# Nanobody design against an XRE family transcriptional regulator

Target, an XRE family transcriptional regulator: MNNSKKYAQSYSRFEQILKKKGITSYRVATDLNFSPMLLSDWKRDKSKPKLDTMIKIASYLGEPVESFVD

Starting nanobody, numbered sequentially along the chain: QVQLVESGGGLVQTGDSLRLSCAASGRTSSINVMGWFRQAPGKERELVAAIDVKGGRTYYADFAKGRFTISRDNAKNMLYLRMSSLKPEDTAVYYCAALVIFPPGGRKGELEYWGQGTQVTVSS

The predicted pose of the binder on its target:
Amino acid sequence: MNNSKKYAQSYSRFEQILKKKGITSYRVATDLNFSPMLLSDWKRDKSKPKLDTMIKIASYLGEPVESFVD
Amino acid sequence: QVQLVESGGGLVQTGDSLRLSCAASGRTSSINVMGWFRQAPGKERELVAAIDVKGGRTYYADFAKGRFTISRDNAKNMLYLRMSSLKPEDTAVYYCAALVIFPPGGRKGELEYWGQGTQVTVSS
Repeated sequence: MNNSKKYAQSYSRFEQILKKKGITSYRVATDLNFSPMLLSDWKRDKSKPKLDTMIKIASYLGEPVESFVD
Repeated sequence: QVQLVESGGGLVQTGDSLRLSCAASGRTSSINVMGWFRQAPGKERELVAAIDVKGGRTYYADFAKGRFTISRDNAKNMLYLRMSSLKPEDTAVYYCAALVIFPPGGRKGELEYWGQGTQVTVSS
């Protein structure tokens, strides 16, 4: 059985990029004026950011959106 | 600060094409991303398409893929949305938006700038 579907956004990749750049998730949320819950809900797999939110995060970190996809 | 002015909306028929324009002025060198959003009566505002200013990479909502094309004229600071094969479901106010995002640790400021919107009405 082949599953070819990929998730659009991966918290693990986001976390890896943050570690590489020396940036905390708190700083991302603060600088982008996100709800305190947005990134924690993503981390806990309760929700995934919409495309417009991922565009903001990607632009802030200087990465293409594809960097955050498995 | 950035100012955005949309134009090109109007009343069209199902199957028609329409091109929206957005003129950006002010501190436009700070813009990281530009995009189009739409809001139909009683619905949440939703992303239609976006373009990364530096790299030119484009992003589309699923409903827009294959029918809409975003483009930008960097020299003129113009953003375009060509909409083809229009359907009544595309009826909405269309907004131009710009994101000004500073590097981590940078100063705070207004992150999002929005135009006044332009009405697109698609009749059957």

All structures and binding outcomes were computed predictions, not measurements.

## 1. P103R, P104R, E112L

In the binder's CDR3, P103 grazed target Y60, P104 rested against target I23 and Y60, and E112 formed a salt bridge with target K56. Prediction placed P103R, P104R and E112L together far below the running best. No reliable pose emerged, perhaps because the loop lost both proline rigidity and a charge pair.

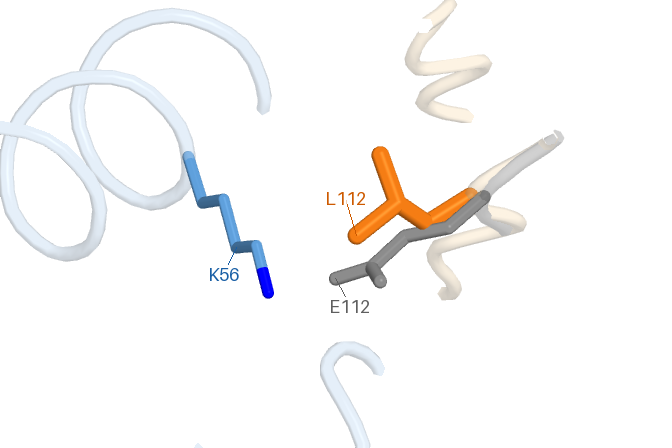
E112L beside target K56, with the old side chain gray, the new one orange and the target blue. Dashes in these pictures mark polar contacts in a single prediction; a bond that most other predictions lack is treated as absent in the text.

## 2. N32H, I101R, P103R

Binder N32 (CDR1) brushed target S59, I101 lay against target L32, K56 and Y60, and P103 grazed that tyrosine. After N32H, I101R and P103R, the binder was predicted to bind far more loosely. Its placement was uncertain, and no single change could be blamed.

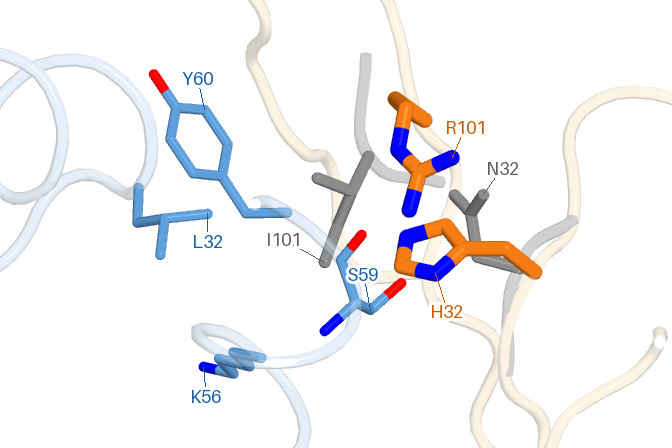
I101R and N32H with target L32, K56, S59 and Y60.

## 3. N32V

N32V alone replaced the binder amide bordering target S59. The predicted effect was a looser hold. Valine still only brushed S59, while binder R57 lost its packing against target P64, a possible indirect cause.

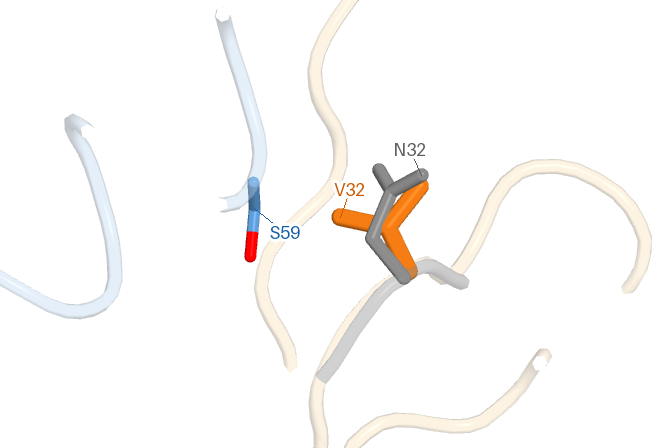
N32V beside target S59.

## 4. L99M, I101V, P104G, G105M

In CDR3, L99 met target K56, I101 and P104 covered the patch around target Y60, and G105 skimmed target R27 and D31. Carrying all four changes, the binder was expected to bind far worse than the running best. It had no dependable pose; smaller residues at 101 and 104 may have left the patch underfilled.

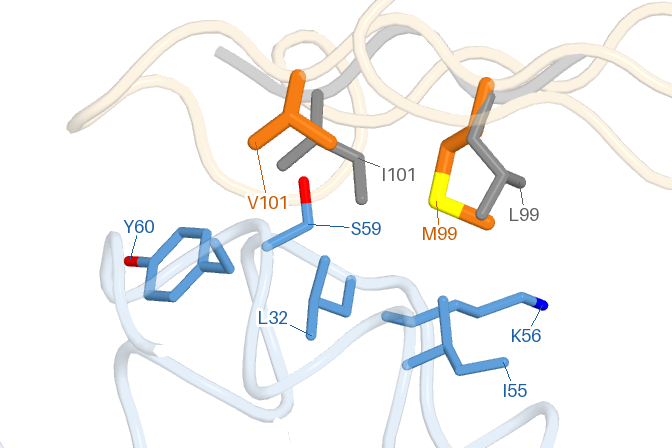
I101V and L99M with target L32, K56 and Y60.

## 5. R57S, P104F, G105A

Binder R57 (CDR2) lay against target P64 and paired with target E66; binder P104 met target I23 and Y60, and G105 skimmed target R27 and D31. With R57S, P104F and G105A, predicted affinity fell sharply. The pose was unresolved, possibly reflecting the removed salt bridge or added CDR3 bulk.

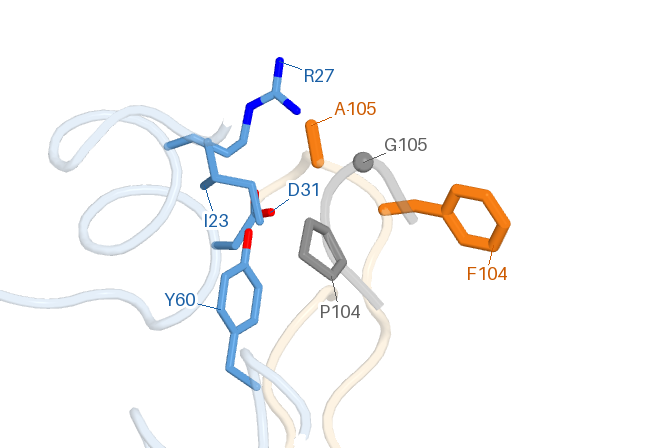
P104F and G105A with target I23, R27, D31 and Y60.

## 6. K108E

K108E reversed the charge of a CDR3 residue that lightly touched target T30. Computation placed this candidate far below the running best. No trustworthy pose remained, but repulsion from nearby target D31 was a plausible cause.

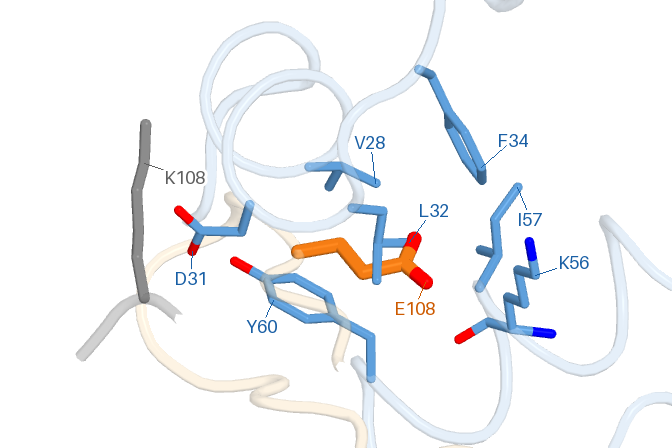
K108E with target residues including D31, L32, K56 and Y60.

## 7. A50P, L99G, I101V, F102L

Binder A50 (CDR2) and F102 grazed target I55 and Y60, respectively, while binder L99 and I101 both leaned on target K56. After these four changes, the modelled binder likely bound far more loosely. Its contacts were undefined; proline may have distorted the strand, or glycine removed useful packing.

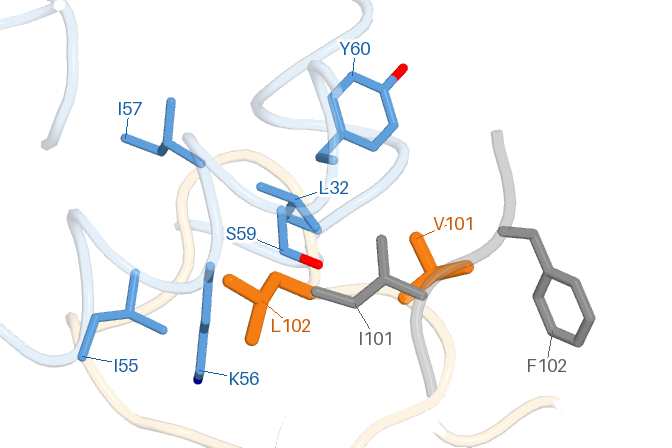
I101V and F102L with target L32, K56, S59 and Y60.

## 8. I101R

I101R alone introduced a charge where the binder's isoleucine met target L32, K56 and Y60. The predicted hold was about the same.

The pose shifted, leaving R101 only brushing target S59 and Y60. Binder R57 and P104 lost their packing, and binder D52 approached the like-charged target E66. New packing of binder N32 against target S59 and binder Y59 against target L51 may have compensated. The change was not kept.

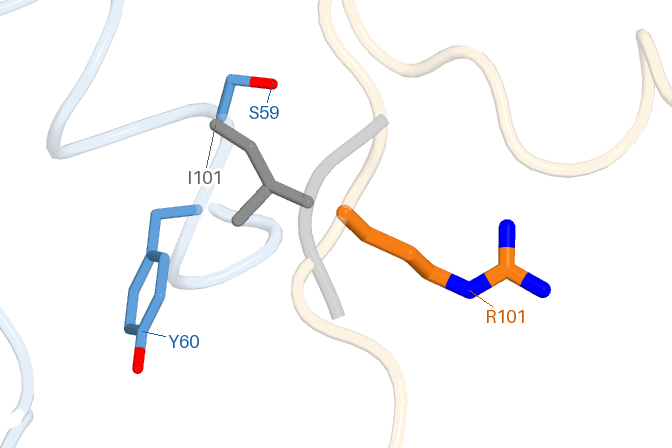
I101R beside target S59 and Y60.

## 9. G109K

G109K added a long, charged side chain at a CDR3 position without steady target contact. Carrying it, the binder was predicted to bind far worse than the running best, still the starting design. No reliable pose emerged, and contacts did not explain the loss.

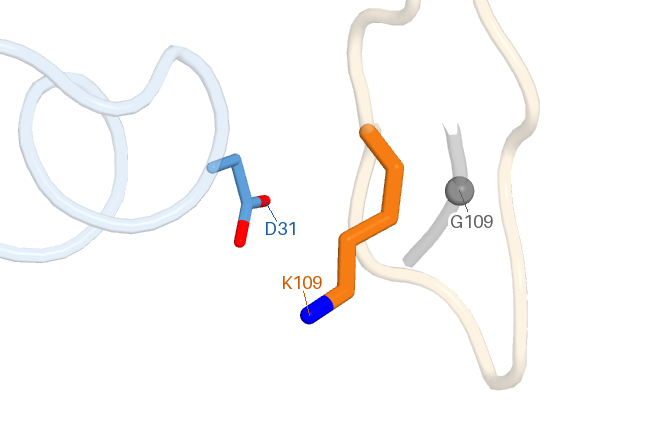
G109K near target D31.

## 10. K108R, E110A, E112D

Binder K108 grazed target T30, E110 had no stable contact, and E112 paired with target K56. With K108R, E110A and E112D, predicted affinity rose, and this candidate became the running best.

Binder A110 made a backbone-to-backbone hydrogen bond with target D31 and nestled against target L32. Binder R108 brushed target D31, and D112 kept the salt bridge, although I101 no longer packed against target K56. Removing a carboxylate near D31 may have let the loop approach, but no change was tested separately.

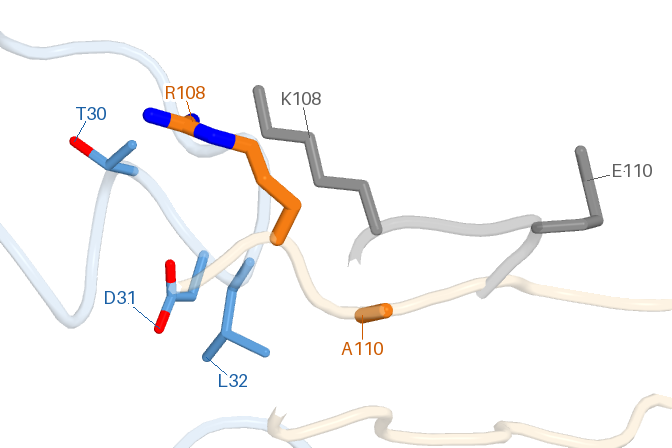
E110A and K108R with target T30, D31 and L32.

## 11. N32Q, V33Y, A110H

Binder N32 skimmed target S59, V33 sat against target I55, and A110 engaged target D31 and L32. Prediction placed N32Q, V33Y and A110H far below the running best. The pose became uncertain; all three side chains grew, suggesting crowding.

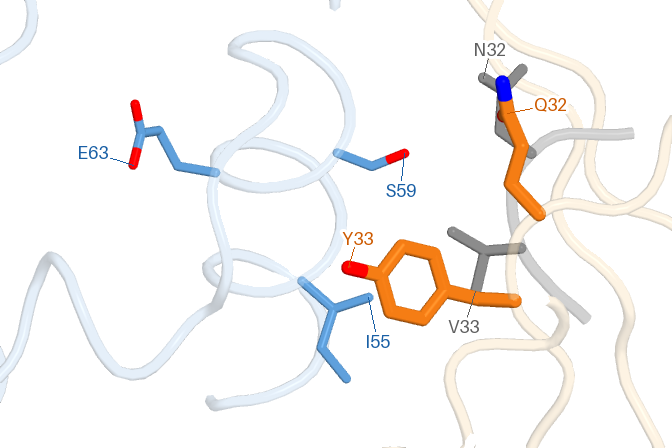
V33Y and N32Q with target I55, S59 and E63.

## 12. D52T, Y59F, L99R, R107K

Binder Y59 lay against target I55 and V65 and hydrogen-bonded to the V65 backbone. Binder D52 lacked steady contact, L99 met target K56, and R107 grazed target D31. After all four changes, the binder was expected to bind far more loosely. No dependable pose remained. Losing the tyrosine hydroxyl or placing arginine beside the positive K56 could each have contributed.

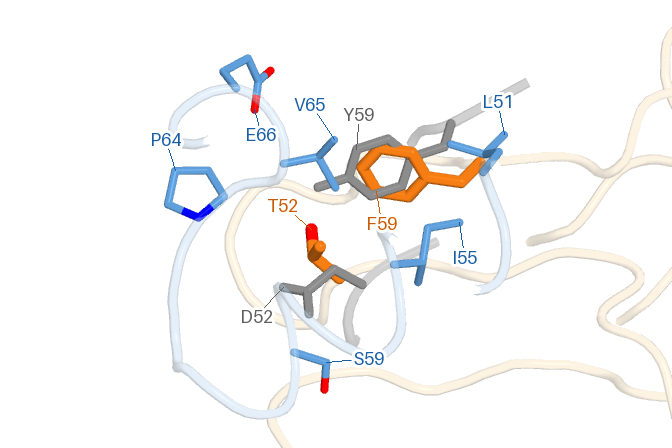
Binder changes Y59F and D52T with target I55, V65 and E66.

## 13. N32V, V33P, D52I, G109K

Binder N32 and G109 lightly touched target S59 and D31, respectively; binder V33 met target I55, and binder D52 had no steady partner. The predicted effect of N32V, V33P, D52I and G109K was a tighter hold, and all four were carried forward.

Binder V32 and P33 packed against target S59, with P33 also retaining target I55. Binder I52 skimmed both, and K109 brushed target D31. Binder Y59 gained a hydrogen bond to target E66, while R108 lay against target Y60 and hydrogen-bonded to its backbone. A less polar surface probably suited this target helix. N32V and G109K had each been unfavorable alone, so their effects apparently depended on the surrounding sequence.

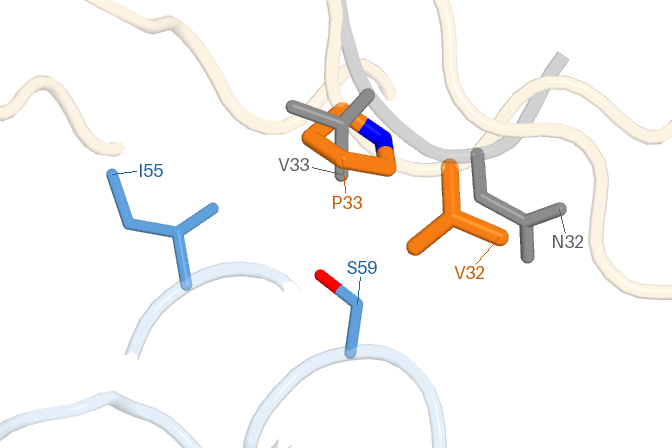
V33P and N32V with target I55 and S59.

## 14. T58A, P104S, L111E

In the running best, binder T58 (CDR2), P104 and L111 (CDR3) had no persistent target contacts. Carrying T58A, P104S and L111E, the binder was predicted to bind much like the running best. The replacements made no steady contacts either, probably explaining the indifference, and were not kept.

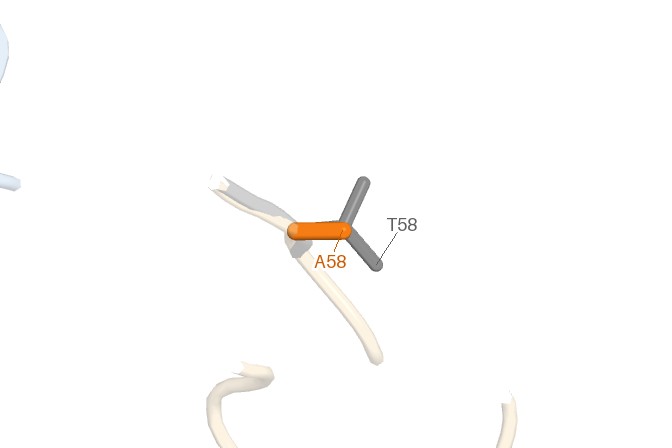
T58A, with no target residue close enough to be drawn.

## 15. G106A

G106A added a methyl group to a CDR3 glycine that lacked steady target contact. With it, predicted affinity rose, and the change was kept.

A106 had no stable partner either, but binder P104 regained target I23 and Y60, and R107 approached the like-charged target R27. Binder P33 lost its packing with target S59, and R108 its packing and hydrogen bond with target Y60. Alanine may have restricted the loop to a more suitable shape.

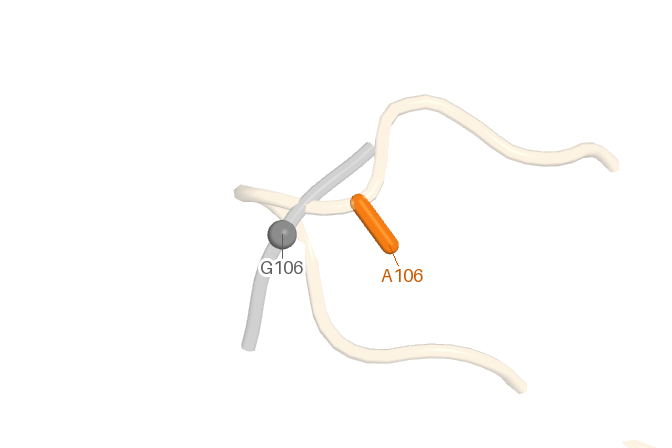
G106A, with no target residue within drawing range.

## 16. R57S, L99R, R107N

Binder R57 engaged target P64 and E66, L99 met target K56, and R107 lay against target R27. Computation placed R57S, L99R and R107N far below the running best. The pose was unresolved. Any relief of repulsion at R27 was probably outweighed by the lost salt bridge or the new positive charge beside K56.

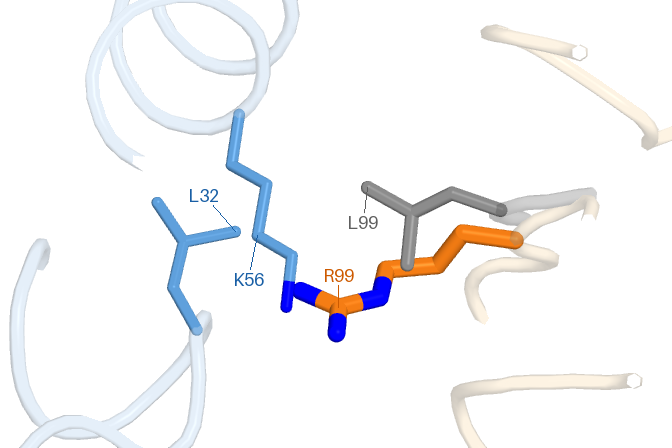
L99R with target L32 and K56.

## Final design and target preferences

Candidate 15 was the overall best, with predicted binding far better than the start. It carried N32V, V33P, D52I, G106A, K108R, G109K, E110A and E112D.

Final sequence: QVQLVESGGGLVQTGDSLRLSCAASGRTSSIVPMGWFRQAPGKERELVAAIIVKGGRTYYADFAKGRFTISRDNAKNMLYLRMSSLKPEDTAVYYCAALVIFPPGARRKALDYWGQGTQVTVSS

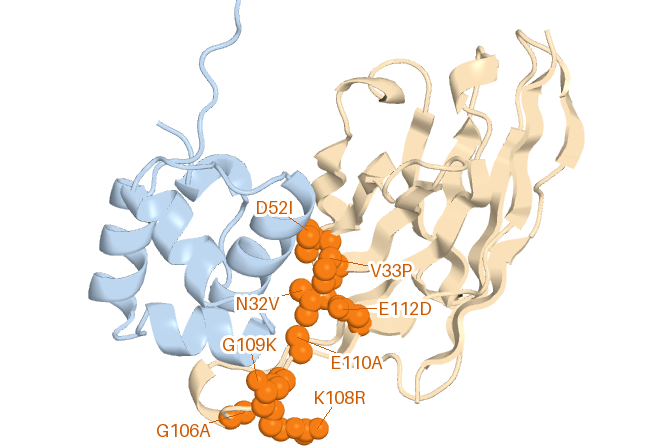
The final complex, with the target pale blue, the binder pale orange and side chains differing from the start as orange spheres.

The predictions favored nonpolar packing along the target helix spanning L51 to Y60. Binder framework residues F37 and L47 covered its beginning, compact V32 and P33 met target S59 and I55, and L99, I101 and P104 covered target K56, Y60 and neighboring I23.

Polar anchors surrounded this surface: binder arginine 57 for target E66, tyrosine 59 for the target V65 backbone, and an acidic residue at 112 for target K56. In CDR3, the favored design had alanine at 106 and 110, with the A110 backbone hydrogen-bonding to target D31 and N33, and K109 to the target T30 backbone.

The predictions argued against glutamate at binder 108. Less directly, because these changes came in groups, they disfavored arginine at 99 or 103, bulky residues at 33 and 110, and removal of the polar anchors.